# Fitting a minibinder to a bacterial nuclease

The binder covers a patch of helices and loops, with a short stretch of strand, on a putative pre-16S rRNA nuclease from bacteria. This surface mixes hydrophobic side chains with polar and charged ones. The binder is a helical protein of 71 residues.

Target sequence: MRIMGLDFGKKTIGVAISDENSITAQPLKTILRASRDKDMTELKEIIRAFEVSSVVVGLPVNMNGTYGPQSETVLKFIETVKAETGLPVVPWDERLSTMAVNKVLIEGDISRKKRKEVVDKLAASYILQGYLDSRGRLSP

Starting binder: GDDDADEADDRLVRRLLPIFRRLPPRRVERFLRRNGLSPDDDMYDVLKRLVRRKGRGYFQVLAYALEEDAQ

Computed backbone of the complex, before any changes:
């Protein structure tokens, strides 16, 4: 079963997908946000094409663990996805995901131009992989 | 289980090997030294240790970025 990971941003939605065994994540695409209906249509097309069974959404909490305006916006988005798809949607704490991704890319000597092109979908992949790894730690 | 996680790490290392072989040797050496490792060691073992230390997410990000540059 495949899990979809989402990085919901101001202008974009980063999208990642897992393998069929829910072990590894890979980036899929970046959606340029247009409207609620258009964005949901794009997501539903991906869900159908890959037979997605659940969704993980990065939840940007404040560093002190409290919710801010962006957290509240993402929580509303999560409820929209649940309502429109009928799928389980899991929030996943991603306080530093974009910063962590940029650090990885810099340590790998990836150019600034390339980093800008890939960071959103890689953030989604990084969020999803963190979730998948947390599930694996509970295996007997 | 543990076997599934180890297999995922090994698959990632096998994906990383050809990527690192295509990089300029000085770039690989700089990366390894940054991480306290030697280019003289077996590359599979070096990458396996790094995947375990930094996590699969780190190297999945790096692999995808490097593979997209090749396109």
């Amino acid at each position: 079963m495949r899990i979809m990971g989402l990085d919901f941003g101001k202008k974009t939605i980063g999208v990642a997908i897992s393998d069929e065994n829910s072990i590894t994540a890979q980036p899929l695409k970046t959606i340029l946000r247009a409207s609620r209906d258009k964005d949901m249509t794009e997501l539903k097309e991906i869900i159908r094409a890959f037979e997605v069974s659940s969704v993980v959404v990065g939840l940007p909490v404040n560093m002190n663990g409290t919710y801010g305006p962006q957290s509240e916006t993402v929580l509303k988005f999560i409820e929209t996805v649940k309502a429109e798809t009928g799928l389980p949607v899991v929030p996943w704490d991603e306080r530093l995901s974009t910063m962590a991704v940029n650090k990885v890319l810099i340590e790998g000597d990836i150019s600034r131009k390339k980093r800008k092109e890939v960071v959103d979908k890689l953030a989604a992949s990084y969020i999803l992989q963190g979730y998948l790894d947390s599930r694996g730690r509970l295996s007997p | 289980g543990d076997d599934d996680a180890d297999e995922a790490d090994d698959r990632l290392v096998r994906r990383l090997l050809p990527i690192f072989r295509r990089l300029p040797p000085r770039r690989v050496e700089r990366f390894l030294r940054r991480n306290g490792l030697s280019p003289d060691d077996d590359m599979y073992d070096v990458l396996k240790r790094l995947v375990r230390r930094k996590g699969r997410g780190y190297f999945q990000v790096l692999a995808y970025a490097l593979e997209e540059d090749a396109q």

All structures and effects on binding here are a model's predictions, presumably reasonable but not measured. Each trial compares a binder mutation with the reference, the best design so far.

## Helix 4 and the ends of the chain

Q: What does phenylalanine in place of Tyr64 do in helix 4?

A: Predicted binding is about the same. Both rings rest against the target's Pro27 and Leu122, and phenylalanine also meets its Val118 and Lys121. The hydroxyl seems dispensable on this largely hydrophobic patch. The reference keeps tyrosine, since only improvements are carried forward.

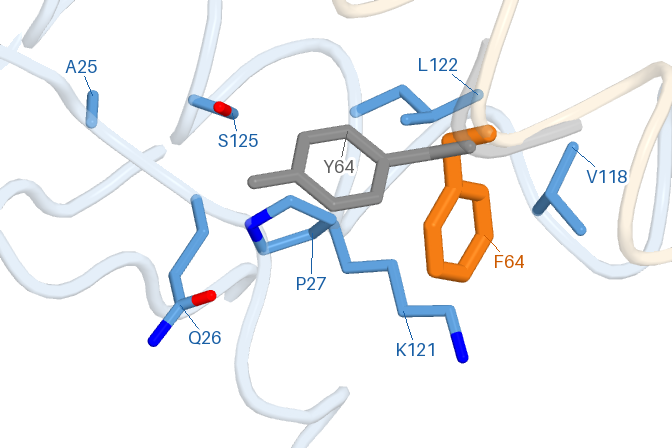
Phenylalanine (orange) in place of Tyr64 (gray), with target residues in blue, including Pro27, Val118, Lys121 and Leu122. Only one of the repeated predictions is pictured each time, with dashes for its possible hydrogen bonds; the text follows the consensus of the predictions, so the two can differ.

Q: How does phenylalanine fare in place of Leu62, in the same helix?

A: The variant is a poorer predicted binder. Leucine only grazes the target's Val104 and Gly108, whereas the ring presses against them. The added contact brings no benefit, perhaps because the space is tight for a rigid ring.

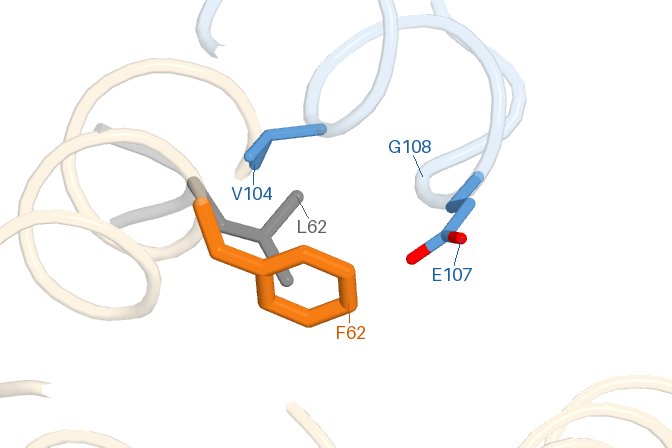
Phenylalanine in place of Leu62, with target Val104, Glu107 and Gly108.

Q: What about the shorter asparagine in place of Gln60, also in helix 4?

A: The calculation has no clear preference. Asparagine keeps the hydrogen bond to the target's Gln129, loses the packing against it, and bonds to the backbone of target Ala25. These changes may offset each other.

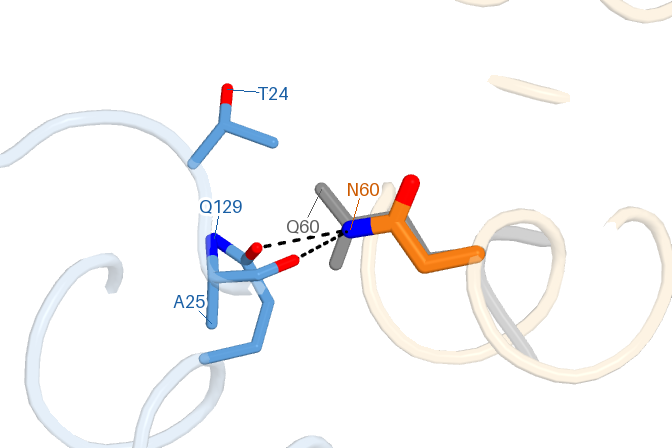
Asparagine in place of Gln60, with target Thr24, Ala25 and Gln129.

Q: Does glutamine in place of Gly1, at the N-terminus, matter?

A: It leaves predicted affinity essentially unchanged. Neither residue makes lasting contact with the target. Elsewhere, binder Phe31 and Tyr58 settle against target Glu107, and binder Gln60 bonds to the backbone of target Ala25, without evident benefit.

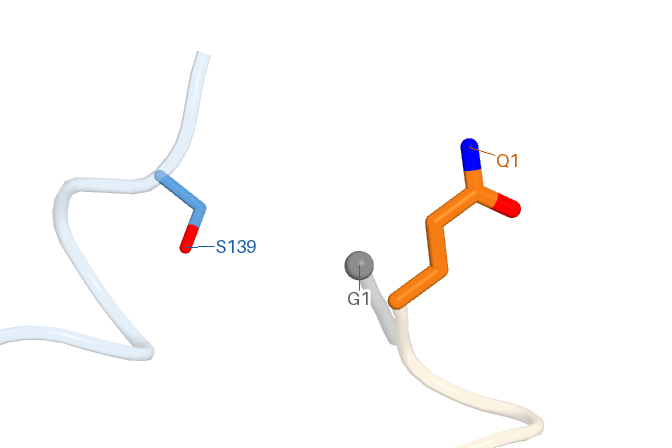
Glutamine in place of Gly1, with target Ser139.

Q: What happens with arginine in place of Gln60?

A: The variant is predicted to bind about as well as the reference. Arginine gives up glutamine's hold on target Gln129 and finds no stable partner. Binder Arg56 also loses target Gln129 and Asp133, while binder Leu62 gains target Ile110. The hydrogen bond from position 60 appears optional.

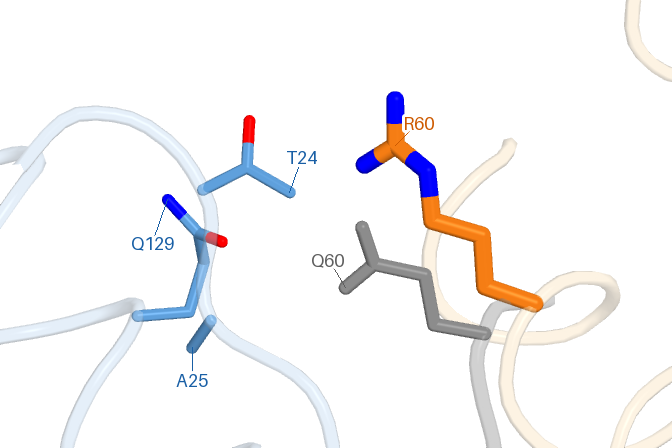
Arginine in place of Gln60, with target Thr24, Ala25 and Gln129.

Q: And leucine in place of Ala70, near the end of helix 4?

A: This design is predicted to bind more tightly and becomes the reference. Neither side chain engages the target, although binder Phe31 now lies against target Glu107. That contact also appeared with Gln1, to no advantage, so the contacts do not explain the gain.

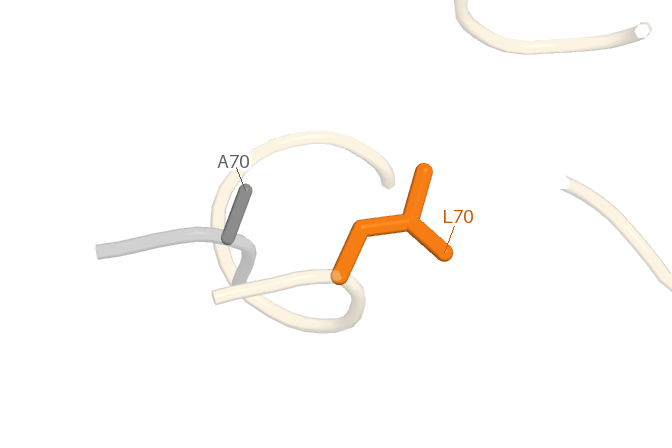
Leucine in place of Ala70, with no target residue near enough to show.

## The charged rim

Q: What follows from glutamate in place of Arg56, in helix 4?

A: The calculation strongly disfavors it. Arginine lies along target Gln129 and forms a salt bridge with target Asp133. Glutamate does neither, and binder Gln60 also lets go of Gln129, although binder Ala65 gains target Val118. The Arg60 variant lost the same contacts without penalty, so repulsion from Asp133 is a likelier cause than the missing bridge alone.

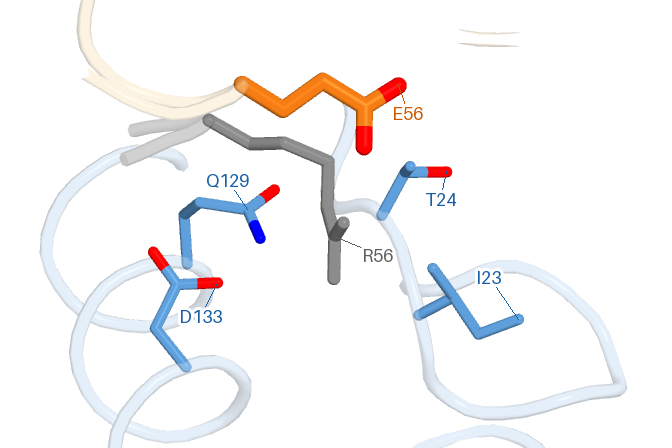
Glutamate in place of Arg56, with target Ile23, Thr24, Gln129 and Asp133.

Q: How does tyrosine do in place of Phe31, in helix 2?

A: Modelled binding holds steady. Either ring leans on the target's Glu107, and the hydroxyl adds no new partner.

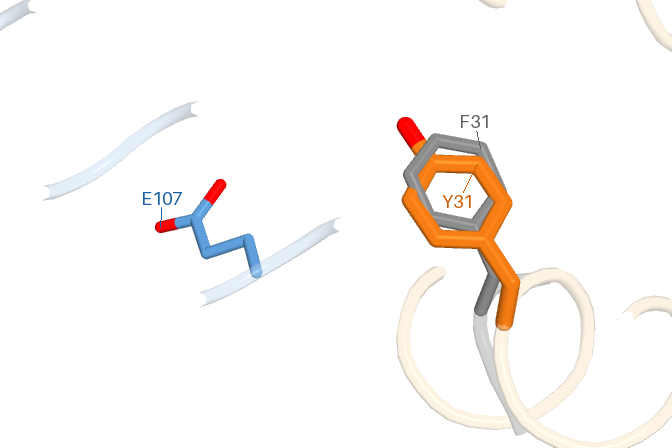
Tyrosine in place of Phe31, with target Glu107.

Q: What is the effect of glutamate in place of Arg27, one turn away?

A: The result is a far poorer predicted binder. Arginine donates hydrogen bonds to the backbone of target Gly108 and Asp109 and rests against Asp109. The variant cannot be placed reliably on the target, so its contacts are unknown. Glutamate cannot donate those bonds and is plausibly repelled by Asp109.

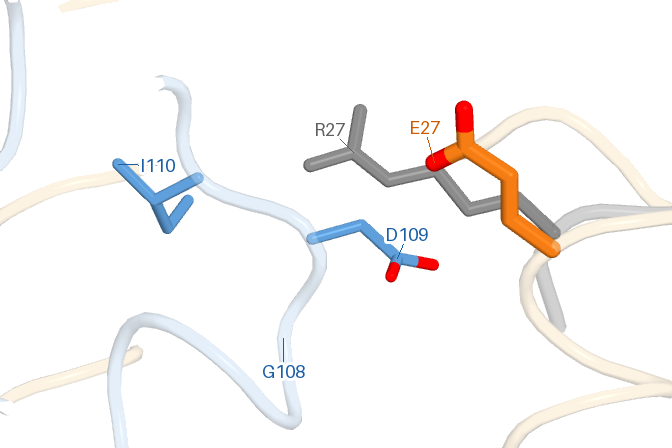
Glutamate in place of Arg27, overlaid on the reference pose, with target Gly108, Asp109 and Ile110.

Q: What does phenylalanine in place of Arg11 do in helix 1?

A: Binding is predicted to be weaker. Arginine just brushes target Thr24, the ring finds no lasting contact, and binder Phe31 loses target Glu107. A hydrophobic ring may be ill suited to this peripheral site, but the contacts offer little explanation.

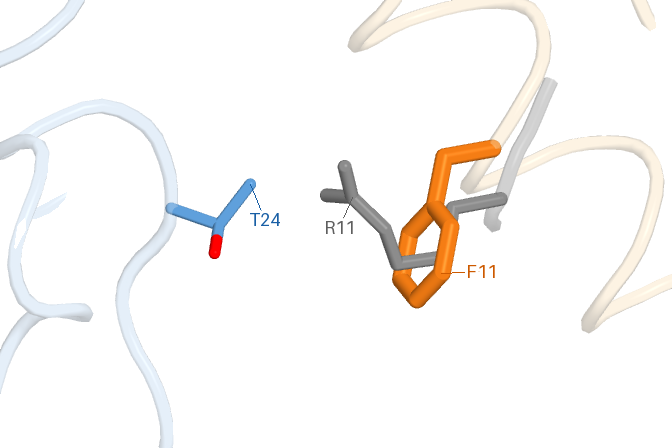
Phenylalanine in place of Arg11, with target Thr24.

Q: Back in helix 4, what about aspartate in place of Glu68?

A: The two are comparable predicted binders. The shorter acid no longer lies along the target's Lys114 but keeps the salt bridge to it, suggesting that the extra length is unnecessary.

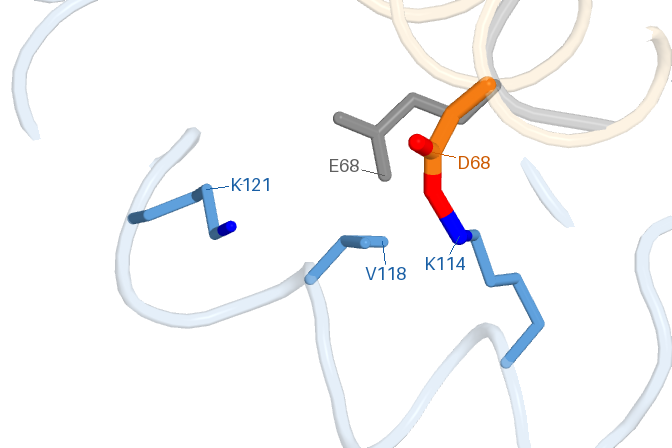
Aspartate in place of Glu68, with target Lys114, Val118 and Lys121.

Q: Next door, how does asparagine fare in place of Asp69?

A: It is disfavored by the calculation. Both residues only skim the target's Ile110 and Lys114, so the contacts show no cause. Losing a negative charge near that lysine is one possibility.

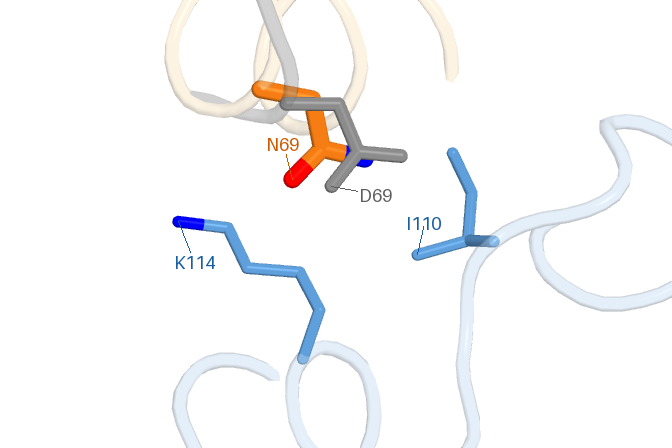
Asparagine in place of Asp69, with target Ile110 and Lys114.

Q: What comes of serine in place of Phe31?

A: The variant is predicted to bind more weakly. The ring's contact with target Glu107 disappears, as does the salt bridge from binder Arg34 to target Asp109. Since tyrosine is tolerated, this position probably benefits from a side chain large enough to reach the target.

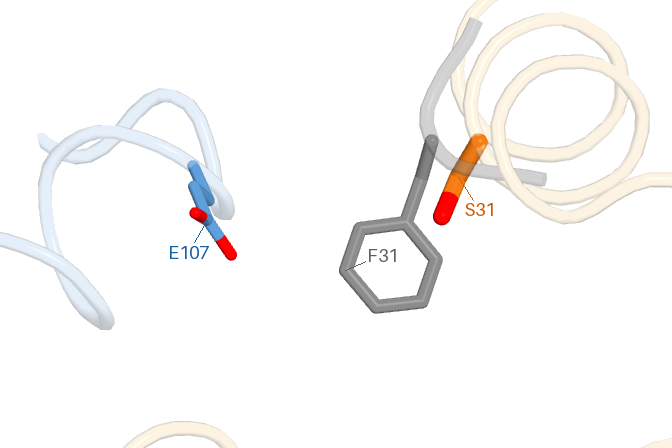
Serine in place of Phe31, with target Glu107.

## The hydrophobic center and the neighboring loop

Q: What happens with phenylalanine in place of Val61, within helix 4?

A: Predicted binding is much weaker. Valine sits among the target's Val101, Val104, Leu105, Leu122 and Tyr126, and the ring keeps only Val101, Leu122 and Tyr126. Binder Arg56 and Gln60 lose target Gln129, while binder Leu62 and Ala65 gain target Val104 and Val118, respectively. This reshuffling suggests that the bulky ring shifts the helix.

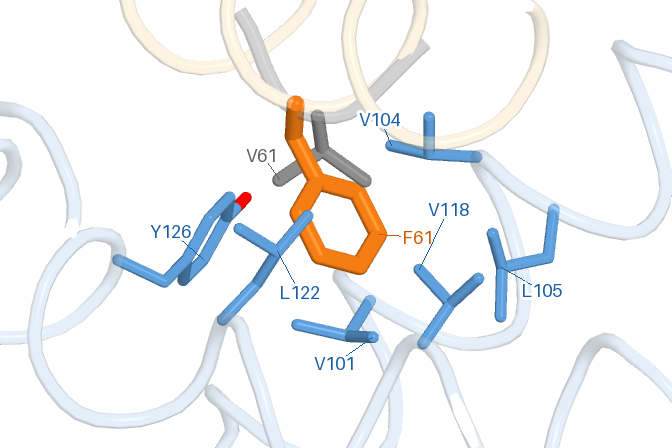
Phenylalanine in place of Val61, with target Val101, Val104, Leu105, Leu122 and Tyr126.

Q: What about glutamate in place of Asp69?

A: The calculation favors it, and Glu69 joins Leu70 in the reference. Aspartate lightly touches target Ile110 and Lys114, and glutamate only Ile110, which leaves the gain unexplained by contacts. Glutamate keeps the charge that asparagine lacked and suits helices better than aspartate, so it may steady the end of helix 4.

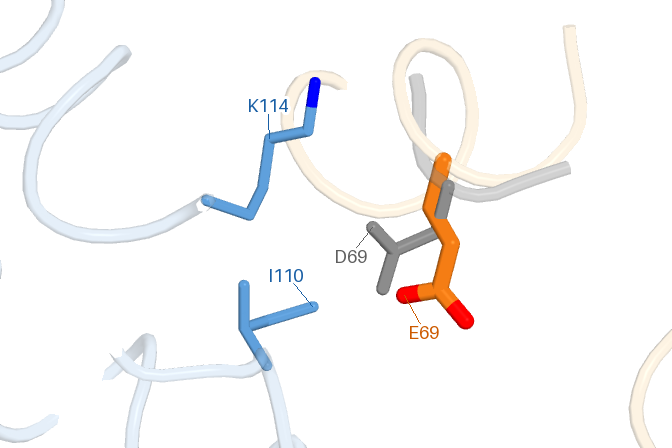
Glutamate in place of Asp69, with target Ile110 and Lys114.

Q: How does glutamate do in place of Arg34, in helix 2?

A: Computed binding hardly changes. Arginine touches target Glu107, bonds to its backbone and forms a salt bridge with target Asp109, and glutamate keeps none of this. Even a convincing set of polar contacts can apparently contribute little, perhaps because water is a comparable partner.

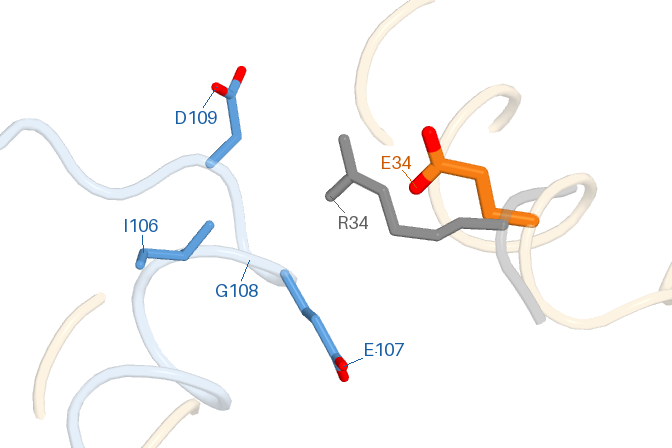
Glutamate in place of Arg34, with target Glu107, Gly108 and Asp109.

Q: What does lysine in place of Arg27 do?

A: It makes a poorer predicted binder. Lysine still rests on target Asp109 and bonds to the backbone of target Gly108, but misses the backbone of Asp109. New contacts from binder Glu69 to target Ile110 and the backbone of target Ser111 do not compensate. Beyond its charge, arginine's broad guanidinium group seems valuable for spanning neighboring carbonyls.

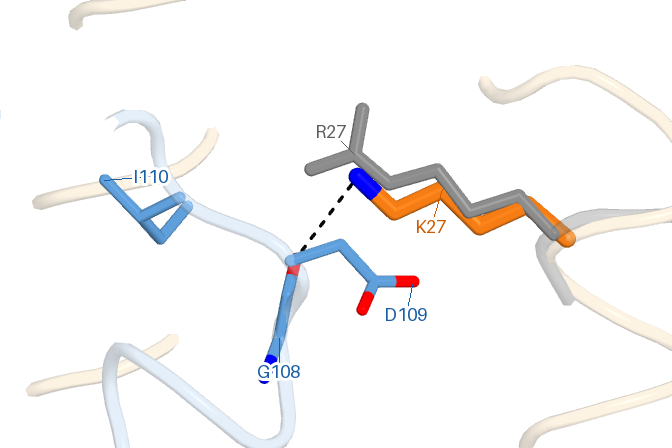
Lysine in place of Arg27, with target Gly108, Asp109 and Ile110.

Q: What happens with alanine in place of Val61?

A: The design is a better predicted binder and becomes the reference. Of valine's hydrophobic partners, alanine keeps only target Leu122. Binder Leu62 gains target Ile110 and binder Glu68 gains target Val118, while binder Tyr64 loses target Lys121. Together with the phenylalanine result, this suggests that a small side chain lets the helix seat more comfortably.

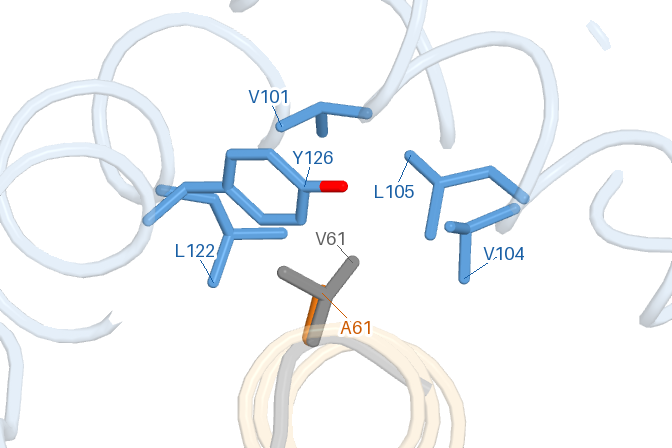
Alanine in place of Val61, with target Val101, Val104, Leu105, Leu122 and Tyr126.

## The whole interface

The best design carries alanine in place of Val61, glutamate in place of Asp69 and leucine in place of Ala70. It is predicted to bind far more tightly than the starting design, and its interface is modelled with confidence.

Final binder: GDDDADEADDRLVRRLLPIFRRLPPRRVERFLRRNGLSPDDDMYDVLKRLVRRKGRGYFQALAYALEEELQ

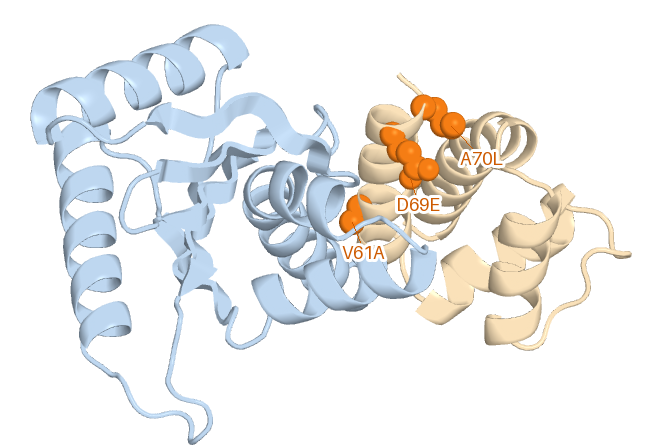
The final complex, with the target in pale blue, the binder in pale orange and the mutated side chains as orange spheres.

The predictions favor a helix laid across the target's hydrophobic center, with a small residue at binder position 61 facing target Leu122. Around it, either tyrosine or phenylalanine serves at 64, and binder Leu62, Ala65 and Leu66 cover target Ile110. At the rim, they favor arginine at 27 for the backbone of target Gly108 and Asp109, arginine at 56 near target Asp133, and an aromatic ring at 31 against target Glu107. Glutamate at 69 and leucine at 70 are also favored despite little or no direct contact, while positions 1, 34, 60 and 68 tolerate the mutations tried.

In the binder, the predictions argue against acids at 27 and 56, lysine at 27, serine at 31, asparagine at 69, and phenylalanine at 11, 62 and especially 61.